A tyrosine on a β-strand stood at the heart of the site, offering a broad ring for packing and a hydroxyl for hydrogen bonding. It belonged to the target, a bacterial ACT domain-containing protein.

Target sequence: MSEQSKTLDIMRRIGAPRPERIRISGILQSPLLSSLTLLLPSGDSDPAAGVLEILGGHDINIRFINKYKDSAGNTSLCLCIDADSLDTAISTLDVHEESLGIRDFVYHPKVKVISIYPHKQRPRVAERLLTTLRMNGVDPLSTNNASSVVSCVVNSEEVEQALACLANAFELP

Starting minibinder, 73 residues: NDEYVDSLEELIEIAENIANNADPNAGTKQEFAFLIPQSFTEEELQELQSRFPDFLIYVEEEGGELYLRVEVQ

The predicted pose of the binder on its target:
């Protein structure tokens, strides 16, 4: 039985949309950012490190990062940068595309990072965040579970709805 | 207890993350409350406040629990 099937079954029994309370310390929204998603080759080299080194060399600050392997074994790297750095980032990556082995990249000019600071229950917080967003028609571009924060990247036009539904899904102090 | 933020180092990391990622133009105050142990000291509070002068940081007791409140000004 899939994780999604278990979640739907639980919600059917207790009546959506009021699942069990999960306490959090707060919710944060970022300034306006731009996202870059890079498809990088698998192998012994670390092309993600090369990308970060090159962007850092151009004084481009990384505000969000998530790296994972896709089903084909390629590395997918999602970055968020200050929105006013996007043109420089695109130009810089174009220059190094061949040497870094960048197979594809997609960008979204206007995004925000929404961060949740959990009391501890991080797997439940991450699951609740994704389920809540999806049930409310928000599809995040990426998520990241750090040691003290769970974050997601959303298109800027979805931020108001995302904040509203997350505030209802968690118990704030 | 797993619910507490139980070290000054962890609180500093969290506050740095908030400082680096908060939208100063959000239109409303962004505020946080972290559960802290009763052993949390005034010296630790002073260190947090000195590191983050743009935040309002204070300790508040509610229902027998101790909270560190952080308000992004």
């Amino acid at each position: 039985m899939s994780e999604q099937s278990k979640t739907l079954d639980i919600m059917r029994r207790i009546g959506a949309p009021r699942p069990e309370r999960i306490r959090i310390s707060g919710i944060l929204q970022s300034p306006l950012l731009s996202s870059l998603t890079l498809l990088l080759p698998s192998g012994d080299s670390d092309p993600a490190a090369g990308v970060l080194e090159i962007l850092g060399g151009h004084d481009i600050n990384i505000r969000f990062i998530n790296k994972y392997k896709d089903s084909a074994g390629n590395t997918s790297l999602c970055l968020c940068i200050d929105a006013d750095s996007l043109d420089t980032a695109i130009s810089t990556l174009d220059v190094h595309e061949e040497s870094l082995g960048i197979r594809d990249f997609v960008y979204h000019p206007k995004v925000k990072v929404i961060s949740i600071y959990p009391h501890k229950q991080r797997p439940r917080v991450a699951e609740r965040l994704l389920t809540t967003l999806r049930m409310n028609g928000v599809d995040p571009l990426s998520t990241n579970n750090a040691s003290s924060v769970v974050s997601c990247v959303v298109n800027s036009e979805e931020v108001e709805q995302a904040l509203a539904c997350l505030a209802n899904a968690f118990e704030l102090p | 207890n797993d619910e507490y933020v139980d070290s000054l180092e962890e609180l500093i990391e969290i506050a740095e993350n908030i400082a680096n990622n908060a939208d100063p133009n959000a239109g409303t105050k962004q505020e946080f409350a972290f559960l802290i142990p009763q052993s949390f000291t005034e010296e630790e509070l002073q260190e947090l406040q000195s590191r983050f002068p743009d935040f309002l940081i204070y300790v508040e007791e509610e229902g027998g629990e101790l909270y560190l409140r952080v308000e992004v000004q």

Every structure, and every rise, fall or tie in rank, was a computational estimate rather than a measurement.

In this initial baseline, the binder's first helix laid Ile14, Asn17 and Ile18 against that tyrosine, target Tyr117. Its first strand paired with target Ser25, and the intervening loop reached target Gln29. Each mutant was made from the baseline, the best design so far, and replaced it only by ranking higher.

Glu3Asp left the rank essentially unchanged. In the binder's N-terminal loop, glutamate had grazed target His119 and Lys120, whereas the shorter aspartate rested against His119 and formed a salt bridge with Arg122. Exposed charge pairs often barely repay the cost of shedding water, which may explain the tie.

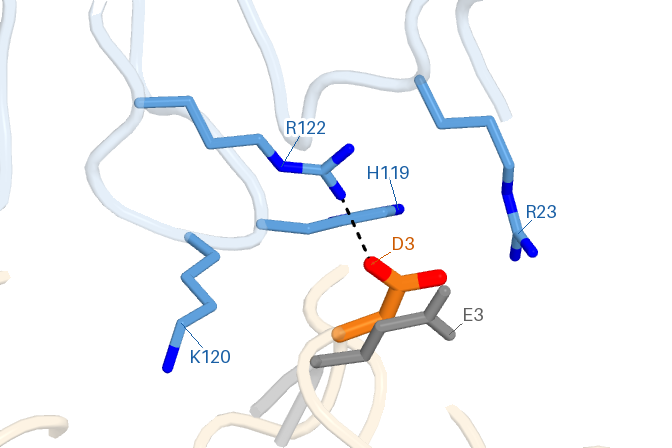
Glu3Asp, with the old side chain gray, the new one orange, and target Arg23, His119, Lys120 and Arg122 blue. The close-ups each come from a single predicted structure, whose polar contacts are dashed; the discussion ignores those that don't recur across predictions.

Ile18Arg/Phe34Ile ranked far lower. Binder Ile18 had leaned on target Tyr117, and the strand residue Phe34 on target Ser25, but the mutant could not be placed reliably. A charge in a hydrophobic patch or the loss of a ring could have been responsible.

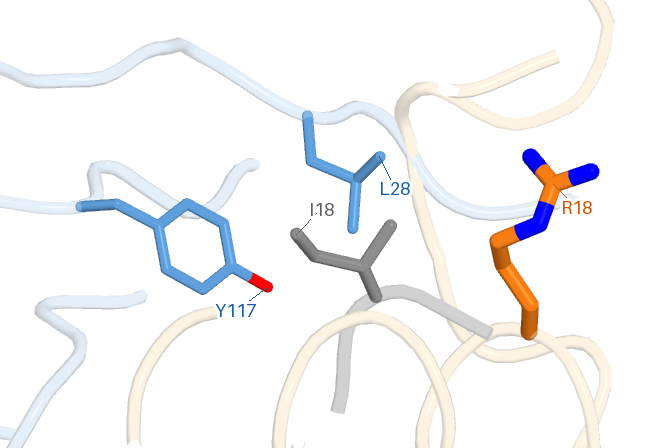
Ile18Arg laid onto the earlier pose, beside target Leu28 and Tyr117.

Asn21Tyr/Gln30Tyr ranked level with the baseline. Helix position 21 went from glancing contacts to packing against target Arg63 and hydrogen bonding to its backbone. Strand position 30 traded a hydrogen bond to the target's Gln29 backbone for contact with Leu28. Target Tyr117 meanwhile lost binder Asn17 and Ile18 but gained Phe34, so gains and losses plausibly cancelled.

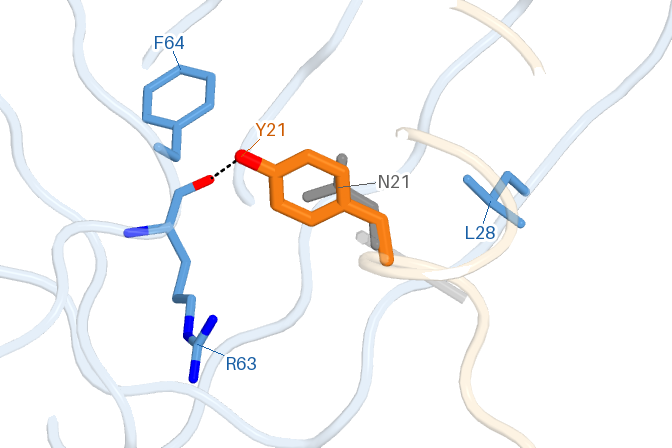
Asn21Tyr with target Leu28, Arg63 and Phe64.

Asn17Met made no appreciable difference to the rank. Methionine still lay against target Tyr117 but gave up the asparagine's hydrogen bond to it. Its greater nonpolar surface may have compensated.

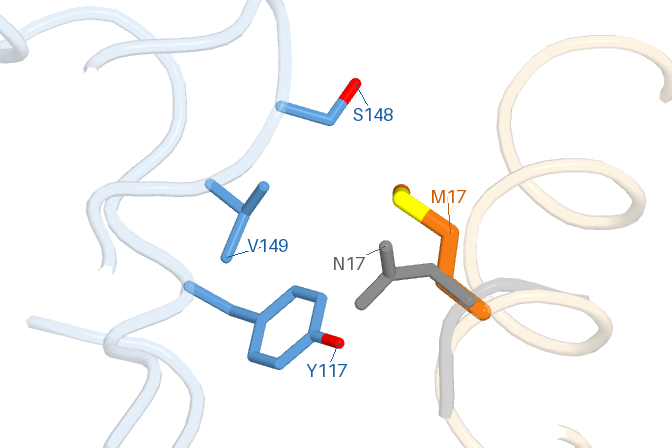
Asn17Met with target Tyr117, Ser148 and Val149.

With Asn17Phe/Ile18Phe, the design ranked lower. Both helix positions left target Tyr117 for Leu28, and Phe17 also reached target Val149. Binder Phe32 lost the tyrosine too, although Phe34 picked it up. The adjacent rings were perhaps too bulky to preserve the original packing.

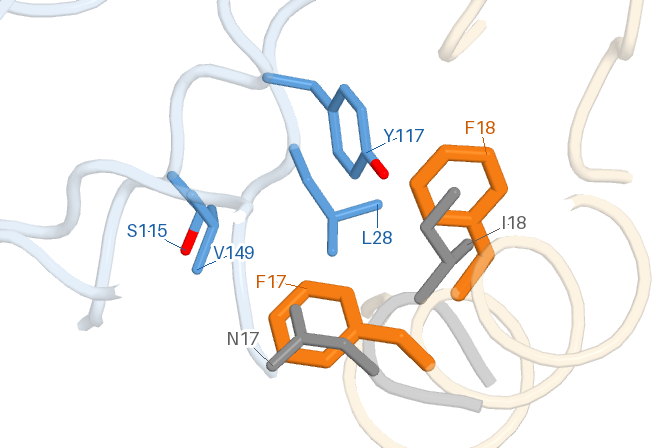
Asn17Phe/Ile18Phe with target Leu28, Ser115, Tyr117 and Val149.

Phe32Ile/Tyr67Ile ranked lower as well. On the binder's first strand, Phe32 had spanned target Ser25 through Leu28, plus Tyr117, and isoleucine no longer reached Ile27. Target Leu28 exchanged binder Ala22 for Ile18, while position 67, on the third strand, lost a faint contact with target Arg23. The flat ring probably covered the target strand better, though neither substitution was tested alone.

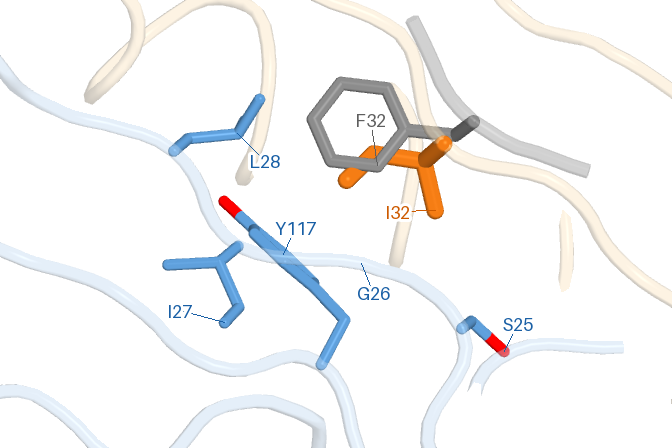
Phe32Ile, with the old binder laid onto the new pose, beside target Ser25 through Leu28 and Tyr117.

Ala22Trp/Asp23Met fell far lower in rank. In the baseline loop, Ala22 touched target Leu28. Binder Asp23 made a backbone-to-backbone hydrogen bond with target Gln29, nestled against Gln29, Ser30 and Pro31, and formed a salt bridge with Lys112. With these larger, uncharged side chains, no dependable arrangement of the complex emerged.

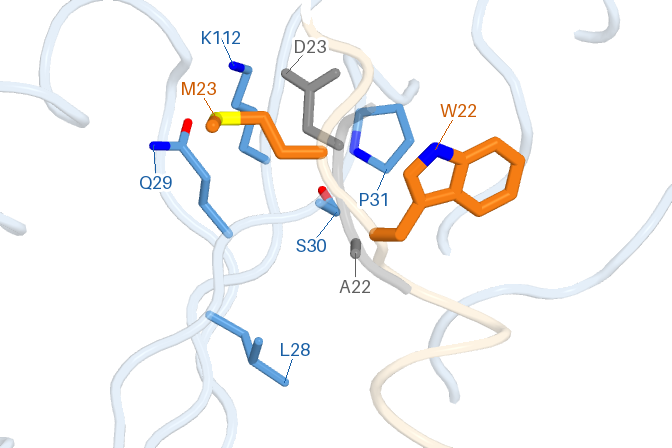
Ala22Trp/Asp23Met with target Leu28 through Pro31 and Lys112.

Asp23Phe ranked much lower. The ring only skimmed target Pro31 and Arg63, the bonds to Gln29 and Lys112 vanished, and binder Ala22 came away from target Leu28. Since even a backbone bond was lost, the aspartate side chain seemed to position the whole loop.

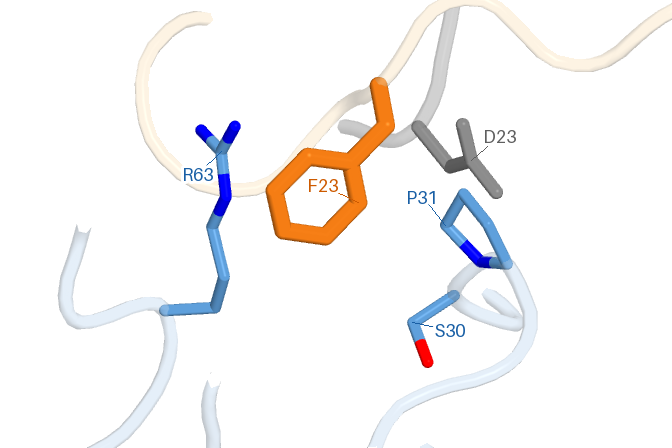
Asp23Phe, with the old binder laid onto the new pose, beside target Ser30, Pro31 and Arg63.

Glu10Pro/Glu13Asp came out lower than the baseline. These helix glutamates had only brushed target Arg122 and Ser147, respectively, and their replacements held no lasting contact. Such small losses hardly explained the result. A weakened helix was a likelier cause, since proline lacks an amide hydrogen and aspartate favors helices less than glutamate.

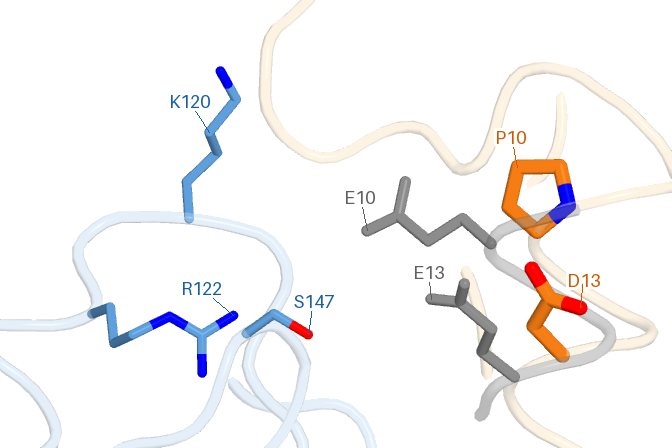
Glu10Pro/Glu13Asp with target Lys120, Arg122 and Ser147.

Asp23Met ranked far lower. Methionine kept contact with target Pro31 but lost Gln29, Ser30 and Lys112, and binder Ala22 again parted from target Leu28. A flexible chain thus fared much like a rigid ring, suggesting that this spot called for aspartate's charge, its compactness, or both.

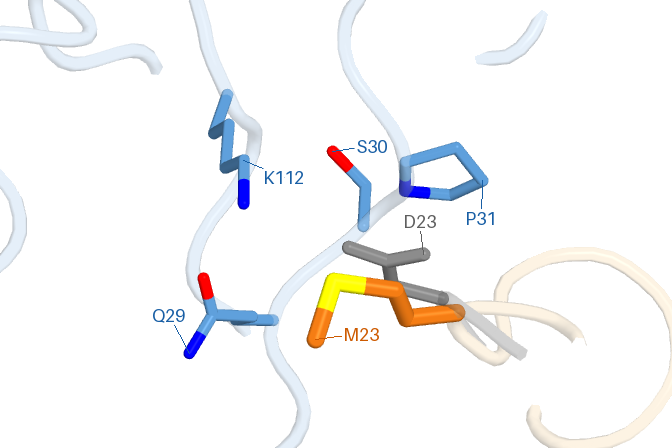
Asp23Met with target Gln29, Ser30, Pro31 and Lys112.

Asn17His ranked higher and became the baseline. Histidine preserved both the hydrogen bond and the packing with target Tyr117 while extending to Val149. Its small polar ring apparently added surface without sacrificing the bond, as methionine and phenylalanine had done. Farther away, binder Asp2, Glu3 and Val5 settled against target Arg122, Arg23 and Pro118, respectively, which may also have helped, although binder Ala22 loosened from target Leu28.

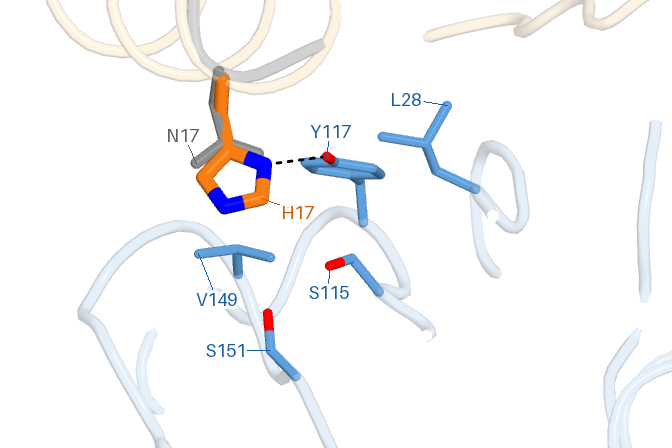
Asn17His with target Leu28, Ser115, Tyr117, Val149 and Ser151.

Ala22Gly roughly tied with the new baseline. Alanine and glycine alike only skirted target Leu28, Gln29 and Pro31, so the loop's methyl group appeared dispensable.

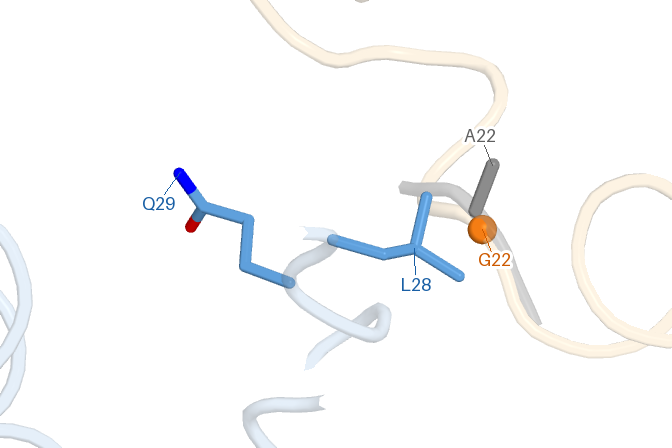
Ala22Gly with target Leu28 and Gln29.

After Ser39Asp, the rank held steady. Neither residue at this loop position engaged the target consistently. A hydrogen bond appeared between the backbone of binder Asn20 and target Arg63, without evident benefit.

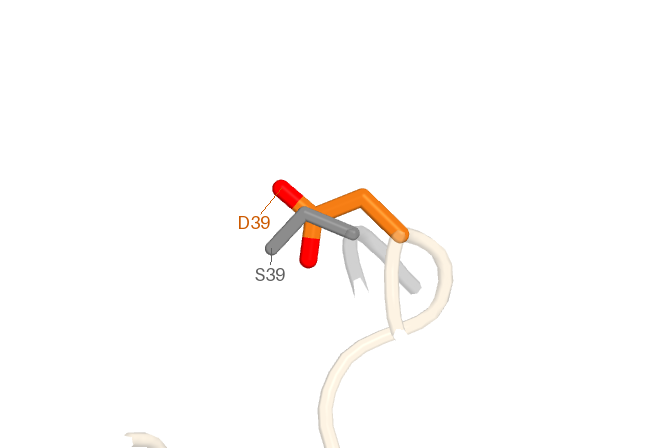
Ser39Asp, with no target residue near enough to draw.

Val5Leu ranked about the same. The longer loop side chain kept target Pro118 and also reached Lys120. However, binder Asp2 lost its packing with target Arg122, and binder Glu10 lost the salt bridge to target Lys120 that it made in this baseline, possibly offsetting the gain.

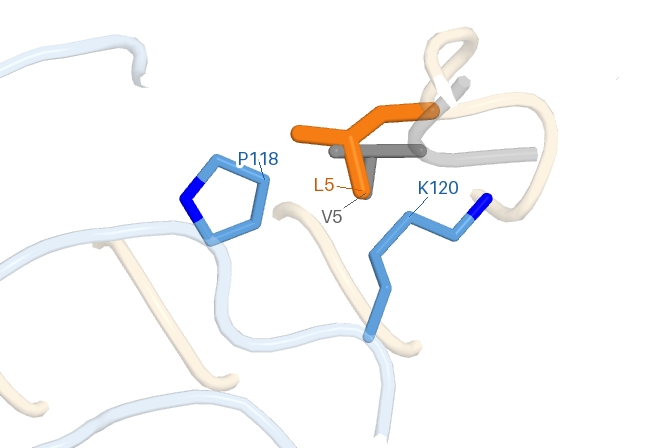
Val5Leu with target Pro118 and Lys120.

Asp6Gln/Ile18Val moved the design lower. Loop position 6 surrendered its salt bridge with target Lys120 and merely grazed Pro118, while Val18 still met target Tyr117. The binder's N-terminus rearranged: Asp2 and Glu3 left target Arg122 and Arg23, and Tyr4 traded its backbone bond to target Lys120 for packing against Arg122. Binder Ala26 also gained contact with target Gln29. The missing charge offered a plausible explanation, but the smaller helix residue could also have contributed.

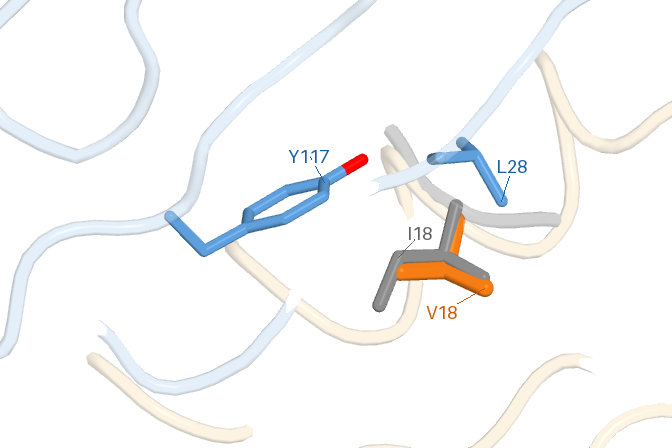
Ile18Val with target Leu28 and Tyr117.

Tyr4Ile/Ala22Gly ranked higher, and both substitutions were kept. Binder Ile4 retained the backbone hydrogen bond to target Lys120, and Gly22, like alanine, stayed at the fringe of target Leu28 through Pro31. Binder Asp2 gained a salt bridge with target Arg122. Because Ala22Gly alone had been neutral, Tyr4Ile probably drove the gain, by itself or together with the glycine, perhaps by reseating the N-terminal loop.

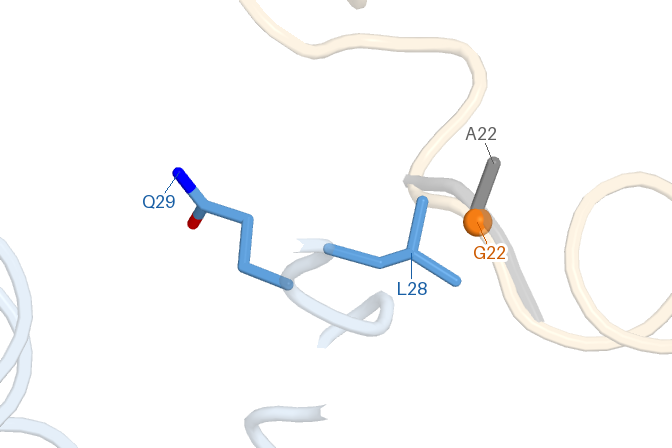
Ala22Gly with target Leu28 and Gln29.

The best design overall, Tyr4Ile/Asn17His/Ala22Gly, ranked higher than the start and had a confidently predicted interface.

Final sequence: NDEIVDSLEELIEIAEHIANNGDPNAGTKQEFAFLIPQSFTEEELQELQSRFPDFLIYVEEEGGELYLRVEVQ

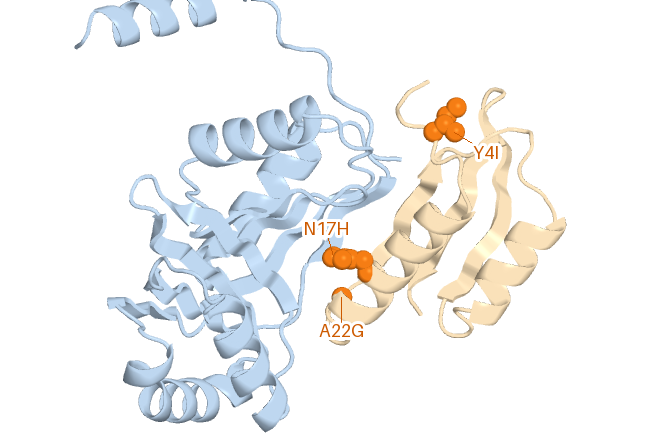
The final complex, with the target pale blue, the binder pale orange, and side chains that differ from the start as orange spheres.

Taken together, the predictions favored a binder that surrounded target Tyr117 with hydrophobic Ile14, Ile18 and Phe32, plus a compact hydrogen-bonding ring, histidine, at position 17. Backbone pairing joined binder Ala33 to target Ser25, and the clearest preference was for aspartate at binder position 23, facing target Lys112. Other acidic binder residues matched the target's basic ones: Asp2 with Arg122, Asp6 and Glu10 with Lys120, and Glu3 and Glu65 with Arg23. Isoleucine suited binder position 4, while positions 5, 22 and 39 tolerated the changes tried.

The predictions strongly disfavored large hydrophobic residues at binder position 23. Less certainly, because the evidence came from paired substitutions, they argued against charge or aromatic bulk at position 18, a smaller side chain at 32, proline within the helix, and removal of the acid at position 6.